Target: ABM domain-containing protein (bacterial): MFVHMSIHSPRDAFRDHLRDSMHRFGGALENVDGFIDGGVFEDEKTGQLIGMCRWRSRQDMEENIHVAAEAVQHDDFDRWEYNPPTSFLLEEK

Starting nanobody, numbered straight along the chain: DVQLVESGGGLVQPGGSLRLSCAASESISPSGFLAWYRQGPGEQRELVAVITARGKTHYADSVKGRFTISRDNAKNMVYLLMSNLRPEDTAVYYCNRLMYSPWGQGTQVTVSS

Predicted starting complex, target first:
């Protein structure tokens, strides 16, 4: 199992824009082969938004994640976030 | 933080070729995605090409067969070889890592007779 995870720091005025974008990212993958599931979470302590996408393998993610990148290609992340998101590529051990 | 700097743009005639370069300020993990985007006059920024950590490539339909993305991890470089250029390829071209917000200044490509 392989996980793509991202941590986003939304500006208050744009929290809903960013959350919607993160849902469109995961939604674009719903019927992609090798995609297991995804979710958008909020850290109750910090207010950060966390996206998680689970994949059957690293190869499945690498072959198909561009579908999600295309779904959010027009979004104005510079305007919506305080900083670049922190991203993780995680292999189950 | 890794800084990405685009170069290699210029004025070229239709049918011509250019090679864009993206220099990283420090080593980028081989597991990271790298991409080229472009923004034409009055248009939204659009994804042009993606290269995965293992070298798998993906292209927007509008550039398929004409553009080639590649990476050289030893030199911390990403390239976009653009062939058979058309006026509609006129744009500022940006390189970026997957899901990062900050954009560099980009490099201007102008395709005009």

All structures and outcomes here are computed, not measured, so real binding may differ from what the model predicts.

## Trial 1: p.Ser31Arg with p.Ala53Pro

The first candidate carries two substitutions, p.Ser31Arg in CDR1 and p.Ala53Pro in CDR2, and its predicted binding is essentially unchanged. The current lead is still the starting nanobody. Binder residue 31 has only an edge contact with target Leu89, and arginine keeps it without adding to it. Residue 53 grazes target Glu62 as alanine and again as proline. Elsewhere, binder Thr52 gains a hydrogen bond to Glu62, and binder Met99 comes to rest against target Ala69 and Val72. The contacts do not show why these gains bring no predicted benefit.

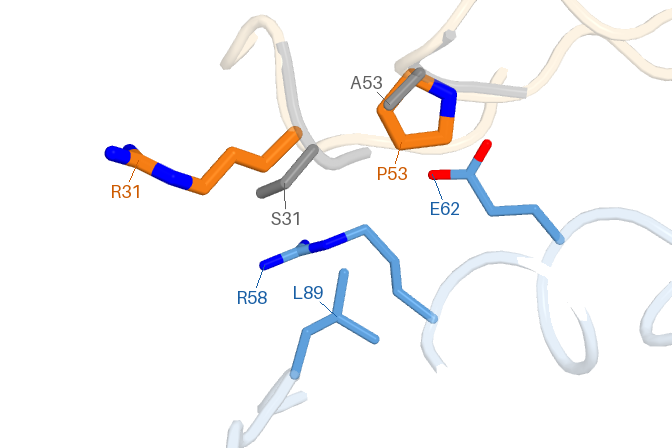
p.Ser31Arg and p.Ala53Pro near target Arg58, Glu62 and Leu89, with the old side chains in gray, the new ones in orange and the target's residues in blue. Throughout, dashed lines are the polar contacts of just the one model drawn; the text follows the consensus of the predictions, so the two can differ.

## Trial 2: p.Ser101Arg

This candidate makes one substitution in CDR3, p.Ser101Arg, and it ranks far worse than the current lead, which stays in place. The serine in the starting binder does little, just grazing target Pro84. With arginine there, the model finds no placement it can trust, so there are no new contacts to interpret. Target Asp78 and Glu81 lie in this area, and a positive charge might seem a natural match for them. The prediction does not bear that out, and the contacts cannot say why.

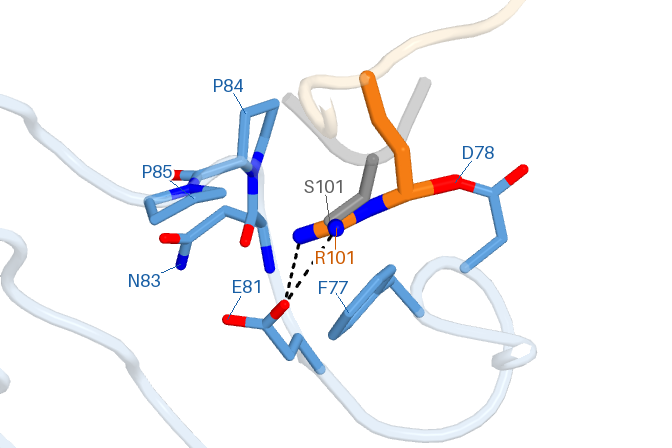
p.Ser101Arg beside target Phe77, Asp78, Glu81, Asn83, Pro84 and Pro85.

## Trial 3: p.Phe33Trp with p.Ser101Asn

Two substitutions arrive together, p.Phe33Trp in CDR1 and p.Ser101Asn in CDR3, and the pair is computed to be strongly unfavorable. The current lead does not change. In that lead, binder Phe33 lies against target Met61, Glu62 and Ile65, a largely nonpolar patch on a helix, while Ser101 only grazes Pro84. For this candidate the model again gives no reliable placement. The larger ring at 33 and the polar amide at 101 were changed at once, so the loss cannot be assigned to either.

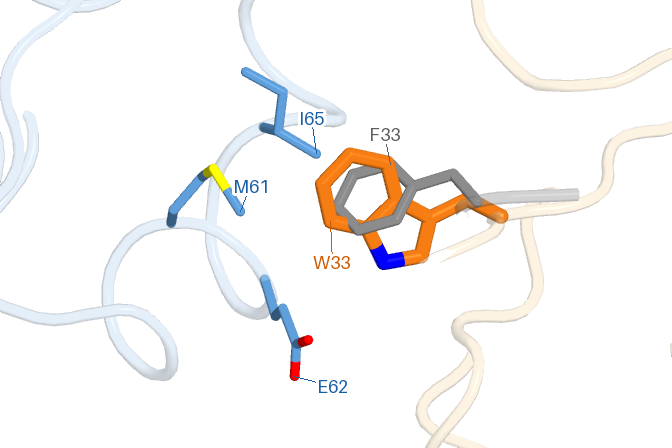
p.Phe33Trp beside target Met61, Glu62 and Ile65.

## Trial 4: p.Ser101Trp

The substitution here is p.Ser101Trp in CDR3, and the candidate comes out far ahead in the prediction. It becomes the current lead. Where serine grazed Pro84, tryptophan now lies across target Phe77, Asp78, Glu81, Tyr82, Asn83 and Pro84, and it also hydrogen-bonds to Glu81. Binder Met99 gains contact with target Ala69 and Val72, while binder Pro102 gives up its contact with Pro84. A likely reason for the gain is the broad aromatic surface of tryptophan, which can cover a patch that holds both rings and a proline.

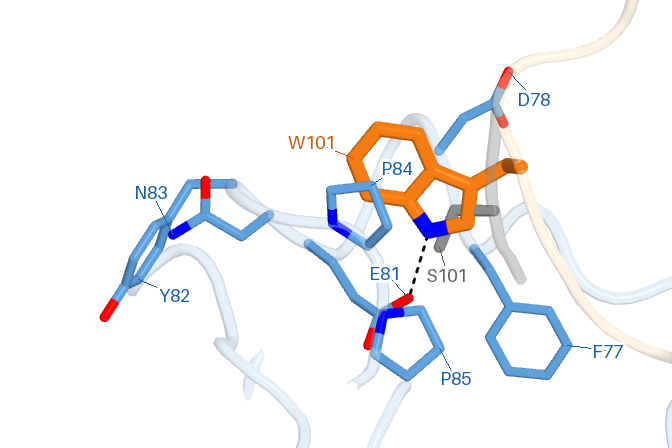
p.Ser101Trp beside target Phe77, Asp78, Glu81, Tyr82, Asn83, Pro84 and Pro85.

## Trial 5: p.Arg54Ser

With p.Arg54Ser in CDR2, the candidate ranks better and takes over as the current lead, now carrying Trp101 and Ser54. The arginine it replaces lies against target Glu62 and forms a salt bridge with it. Serine is shorter and uncharged, and it meets the same glutamate through a hydrogen bond. On charge alone, arginine looks like the better partner for an acidic residue, so the contacts do not explain this improvement. They show only that Glu62 remains engaged after the salt bridge is gone.

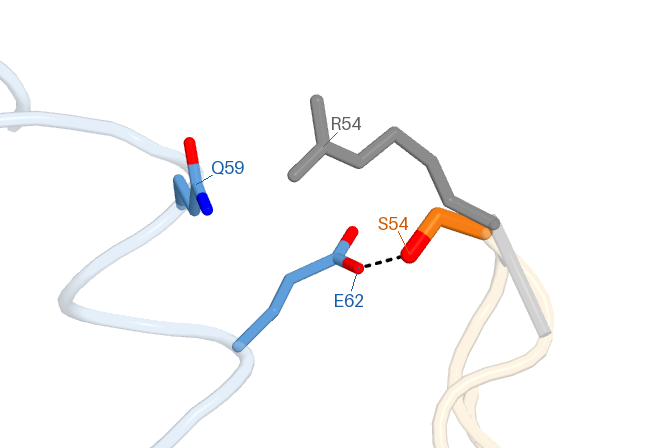
p.Arg54Ser beside target Gln59 and Glu62.

## Trial 6: p.Trp101Phe

This candidate tries another aromatic residue in CDR3, p.Trp101Phe, and predicted binding is about the same. The current lead keeps its tryptophan. Phenylalanine still covers target Phe77, Asp78, Glu81, Asn83 and Pro84. It loses the contact with Tyr82 and the hydrogen bond to Glu81, and it picks up a contact with Pro85. Since the result barely moves, the hydrogen bond is probably not essential, and the aromatic surface may be doing most of the work at this position.

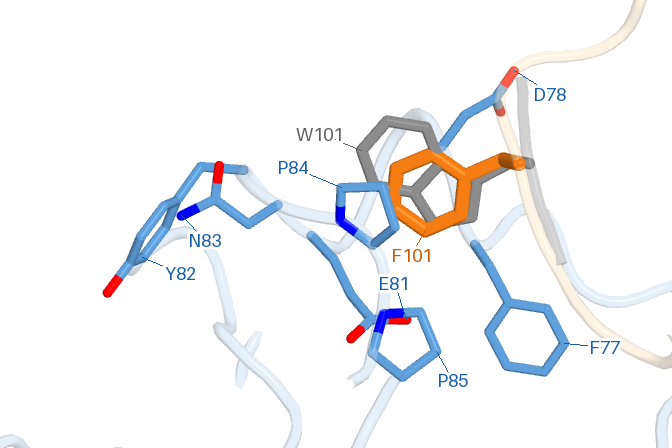
p.Trp101Phe beside target Phe77, Asp78, Glu81, Tyr82, Asn83, Pro84 and Pro85.

## Trial 7: p.Phe33Leu with p.Ser54Phe

The candidate combines p.Phe33Leu in CDR1 with p.Ser54Phe in CDR2 and comes out behind in the prediction, so the current lead stands. At 33, the smaller leucine keeps only an edge contact with target Ile65, where phenylalanine also reached Met61 and Glu62. At 54, phenylalanine lies against target Arg58 and Glu62 but cannot replace serine's side-chain hydrogen bond to Glu62. Binder Thr52 loses its hydrogen bond to Glu62 as well. Either substitution could be responsible, and this trial does not separate them.

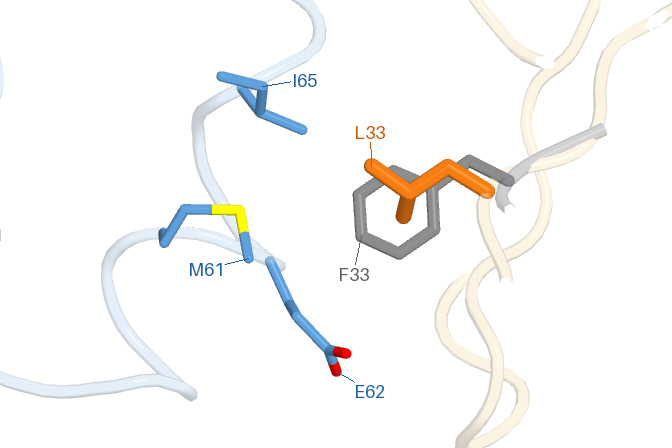
p.Phe33Leu beside target Met61, Glu62 and Ile65.

## Trial 8: p.His58Gln with p.Trp101Val

One substitution falls in CDR2, p.His58Gln, and the other in CDR3, p.Trp101Val. Together they are expected to hurt badly, and the current lead is retained. Before the change, binder His58 touches target Glu63 and His66, with hydrogen bonds to His66 and to the backbone of Glu62, while Trp101 covers the patch from Phe77 to Pro84. The model offers no dependable placement for the new pair. Valine has far less surface than tryptophan and no ring, which may contribute, but the effect of glutamine remains unknown.

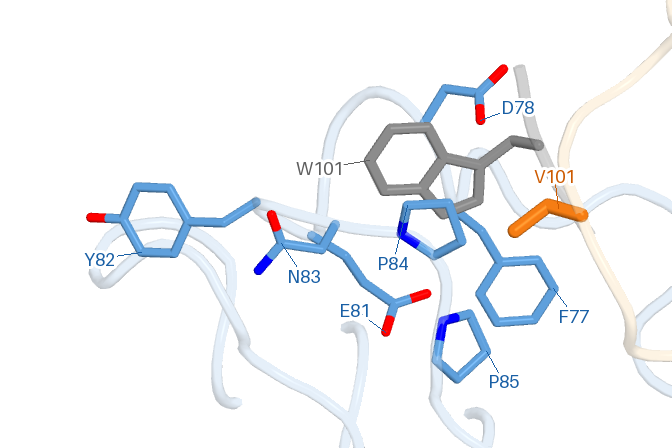
p.Trp101Val beside target Phe77, Asp78, Glu81, Tyr82, Asn83, Pro84 and Pro85.

## Trial 9: p.Tyr59Arg

Here the substitution is p.Tyr59Arg, late in CDR2, and the candidate ranks level with the current lead, which is kept. Tyr59 has only a marginal contact with target Glu70. Arginine makes no lasting contact with the target at all, despite the acidic residue nearby. The simplest inference is that this position sits at the margin of the modelled interface, where there is little contact to lose.

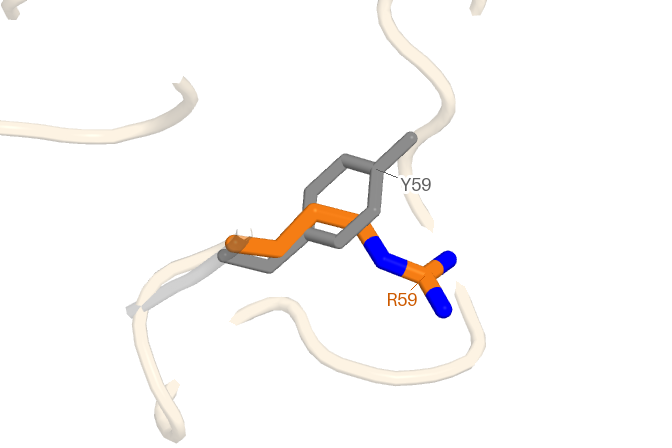
p.Tyr59Arg, with no target residue close enough to be drawn.

## Trial 10: p.Trp101Leu

Position 101 in CDR3 changes again, now by p.Trp101Leu, and predicted binding is greatly reduced. The current lead holds. Leucine keeps only a slight contact with target Pro84, and the rest of the tryptophan's patch is left uncovered. The neighboring residues move too. Binder Tyr100 leaves Pro84 for target His4, touching it and hydrogen-bonding to it, binder Leu98 reaches Ile65, and binder Thr52 loses its hydrogen bond to Glu62. Leucine is nonpolar but smaller than tryptophan and has no ring, which probably explains much of the lost coverage.

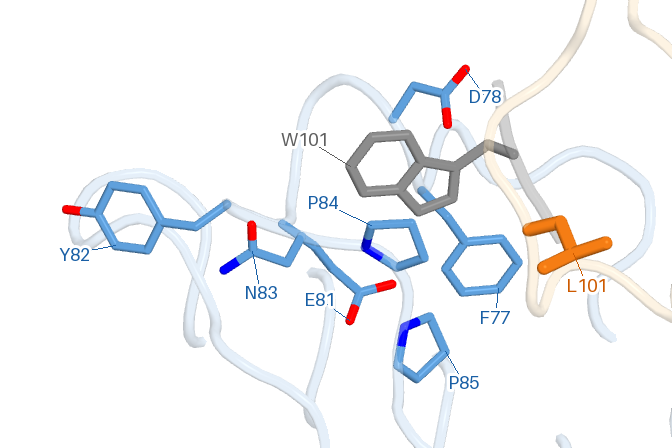
p.Trp101Leu beside target Phe77, Asp78, Glu81, Tyr82, Asn83, Pro84 and Pro85.

## Trial 11: p.Tyr100Val with p.Trp101Ser

Two adjacent CDR3 residues change in this candidate, p.Tyr100Val and p.Trp101Ser, and it ranks far worse. The current lead is untouched. Tyr100 rests on target Pro84 and Pro85, but valine finds no stable contact. Serine at 101 only skims Phe77, Asp78 and Pro84. The whole binder also shifts on the target, and Thr52's hydrogen bond to Glu62 and Met99's contact with Ala69 disappear. Trial 4 already favors tryptophan over serine at 101, so that reversal probably contributes, but valine's share cannot be isolated.

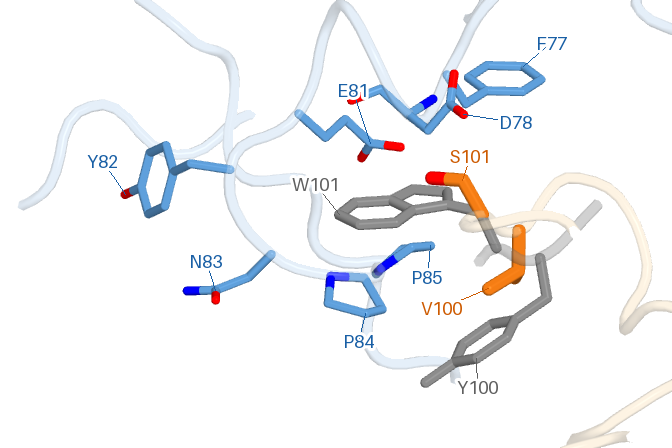
p.Tyr100Val and p.Trp101Ser beside target Phe77, Asp78, Glu81, Tyr82, Asn83, Pro84 and Pro85.

## Trial 12: p.Tyr100Trp

This candidate enlarges an aromatic side chain in CDR3 through p.Tyr100Trp, and it comes out behind the current lead, which remains. The contacts look much the same on paper, as both the tyrosine and the tryptophan lie against target Pro84 and Pro85. Nothing in them accounts for the drop. The result does show that keeping an aromatic ring against these two prolines is not enough to preserve the predicted binding.

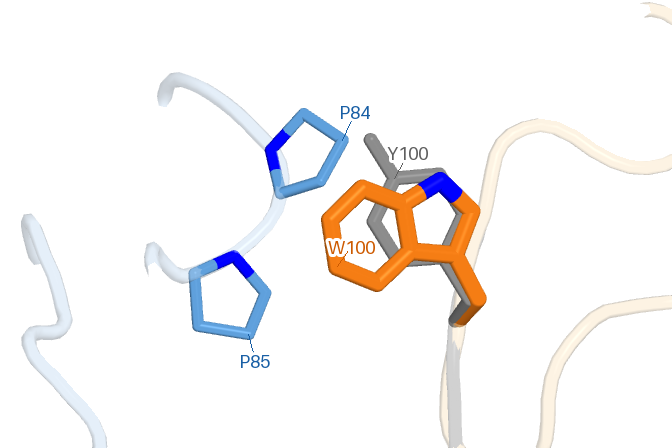
p.Tyr100Trp beside target Pro84 and Pro85.

## Trial 13: p.Trp101Met

The substitution p.Trp101Met, in CDR3, is computed to be very unfavorable, and the current lead continues. Methionine is long and flexible, and it still touches target Phe77, Asp78, Glu81, Asn83 and Pro84. What disappears is the contact with Tyr82 and the hydrogen bond to Glu81. Phenylalanine lost both of these in trial 6 without a clear penalty, so they are unlikely to be the whole story. A better inference is that this patch favors an aromatic ring, which methionine lacks.

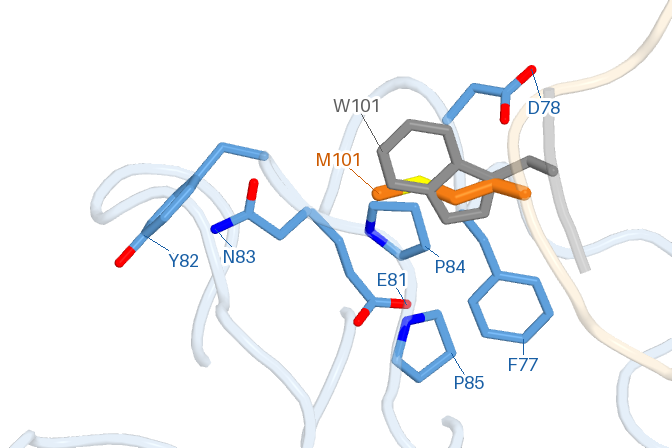
p.Trp101Met beside target Phe77, Asp78, Glu81, Tyr82, Asn83, Pro84 and Pro85.

## Trial 14: p.Thr52Leu

In CDR2, p.Thr52Leu sends the candidate far down the predicted ranking, and the current lead stays. Thr52 both touches target Glu62 and hydrogen-bonds to it. Leucine still touches the glutamate, but its side chain cannot form a hydrogen bond. Binder Phe33 also loses its contact with target Ile65. The likely reason for the loss is a polarity mismatch, with a purely nonpolar side chain now facing an acidic residue.

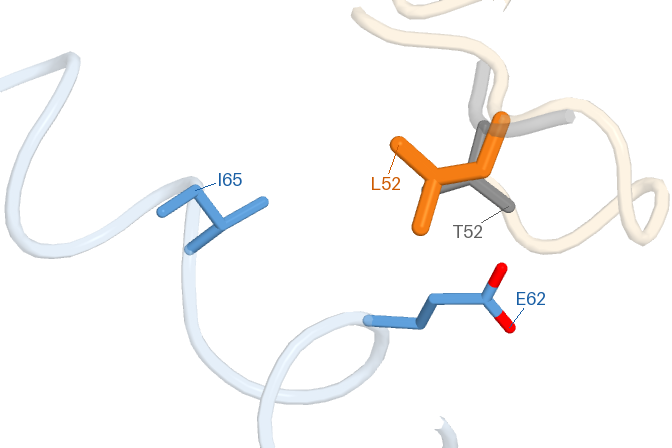
p.Thr52Leu beside target Glu62 and Ile65.

## Trial 15: p.Thr52Lys

The same CDR2 position now receives a positive charge through p.Thr52Lys. The candidate ranks worse, and the current lead is not replaced. Lysine touches target Glu62 and hydrogen-bonds to its backbone, yet the surrounding network thins out. Binder Ser54 loses its hydrogen bond to Glu62, binder Lys56 its contact with Glu63, and binder His58 its hydrogen bond to the backbone of Glu62. The probable lesson is that a charge opposite to glutamate's does not make up for these neighboring losses.

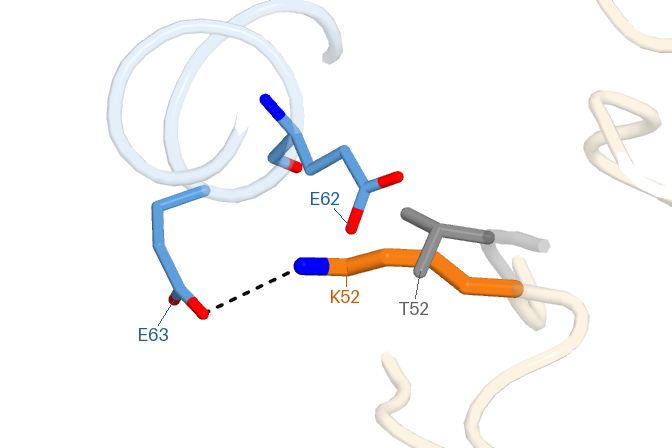
p.Thr52Lys beside target Glu62 and Glu63.

## Trial 16: p.Tyr100Arg

This candidate swaps an aromatic residue in CDR3 for a charged one, p.Tyr100Arg, and is expected to bind less well than the current lead, which is kept. Tyrosine lies against target Pro84 and Pro85. Arginine gives up that contact and instead hydrogen-bonds to the backbone of Pro85. A plausible reason is that the nonpolar prolines suit tyrosine's ring better than a charged, flexible chain, and one new hydrogen bond does not make up the difference.

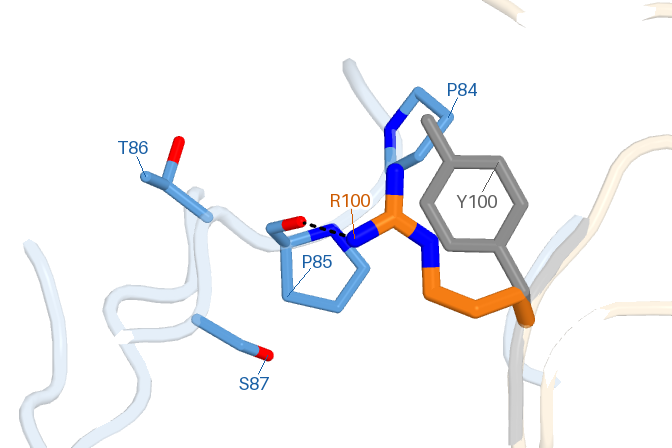
p.Tyr100Arg beside target Pro84, Pro85, Thr86 and Ser87.

## Trial 17: p.Ser31Asp with p.Ala53Gly

The pair p.Ser31Asp in CDR1 and p.Ala53Gly in CDR2 is expected to help, and this candidate becomes the current lead. In the previous lead, binder Ser31 rests against target Leu89. Aspartate gives up that contact and forms a salt bridge with target Arg58. At 53, glycine grazes Glu62 just as alanine did. The new pairing of opposite charges is the most visible change and may be behind the gain, but the two substitutions were never tested apart, so glycine's part stays open.

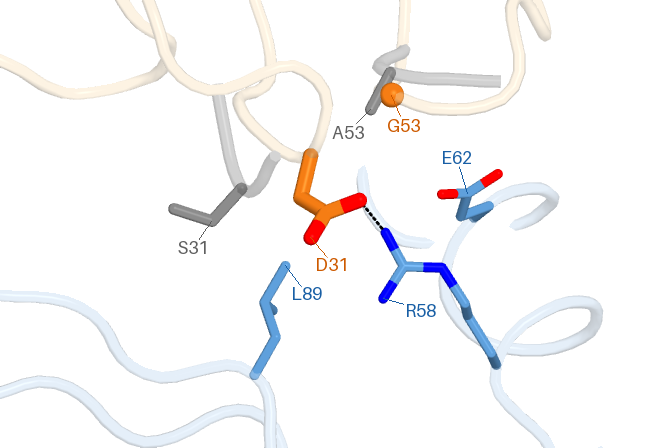
p.Ser31Asp and p.Ala53Gly near target Arg58, Glu62 and Leu89.

## Trial 18: p.Tyr100Phe

With p.Tyr100Phe in CDR3, the candidate shows no real change in predicted binding, and the current lead is carried on. Phenylalanine lies against target Pro84 and Pro85 just as tyrosine does, and binder Leu98 gains a contact with target Ile65. The two side chains differ only by tyrosine's hydroxyl group, so that group is probably not needed here.

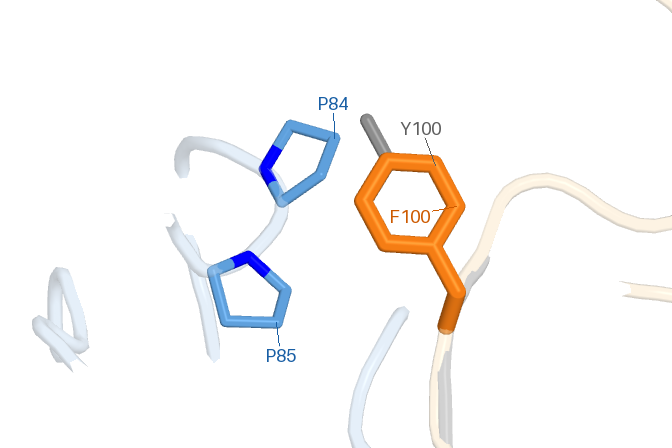
p.Tyr100Phe beside target Pro84 and Pro85.

## Trial 19: p.Leu98Lys

At the start of the CDR3 contact region, p.Leu98Lys makes the candidate rank worse, and the current lead remains. Leu98 lies against target Ala69, whereas lysine keeps no steady contact. The rearrangement spreads. Binder Phe33 leaves Met61 and Glu62 and touches His66, as does binder Val50, while binder Leu47 loses Ala69. Binder Ser54 gains a hydrogen bond to Glu63. A charged side chain is probably a poor match for the small, nonpolar Ala69.

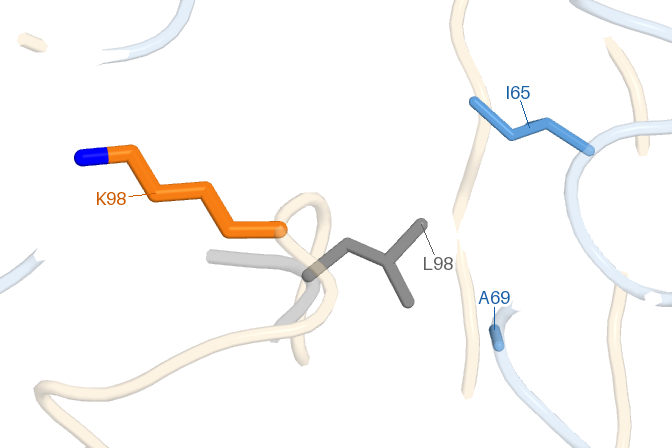
p.Leu98Lys beside target Ile65 and Ala69.

## The final design

The lead from trial 17 is the overall best. It differs from the starting nanobody by p.Ser31Asp, p.Ala53Gly, p.Arg54Ser and p.Ser101Trp, and it ranks far better in the prediction.

Final nanobody: DVQLVESGGGLVQPGGSLRLSCAASESISPDGFLAWYRQGPGEQRELVAVITGSGKTHYADSVKGRFTISRDNAKNMVYLLMSNLRPEDTAVYYCNRLMYWPWGQGTQVTVSS

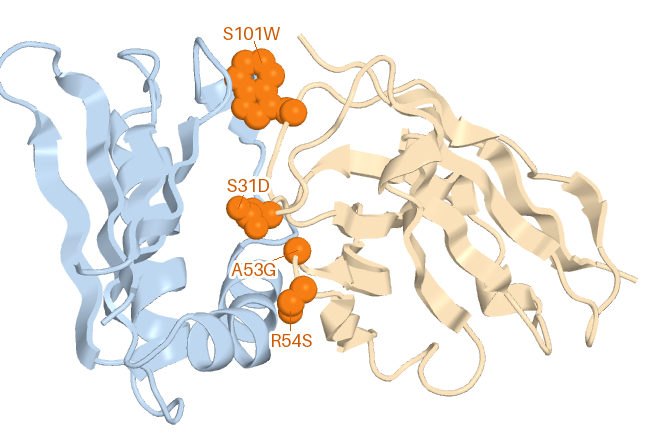
The whole final complex, with the target in pale blue, the binder in pale orange and the side chains that differ from the start as orange spheres.

## What this target wants from a binder

The predictions favor an aromatic residue at binder position 101, against the target patch running from Phe77 to Pro84. Tryptophan and phenylalanine rank about equally there, while serine, arginine, leucine and methionine all fall far behind. Valine and asparagine also appear in poor candidates, but only alongside a second substitution.

Next to it, position 100 faces target Pro84 and Pro85 and does best with tyrosine or phenylalanine. Tryptophan and arginine both rank worse, so neither a larger ring nor a charge is favored. At position 98, leucine suits the nonpolar surface at Ala69, and lysine is best avoided.

Around target Glu62, small polar side chains do well. Threonine at 52 is preferred to leucine or lysine, and serine at 54 is preferred to arginine. An acidic target residue therefore does not automatically call for a positive charge on the binder.

Aspartate at 31 can pair with target Arg58, a promising feature whose credit is shared with glycine at 53. Phe33 and His58 make several contacts in the final model and are sensible to keep, though their replacements were tried only in pairs. Position 59 tolerates change and offers little to build on.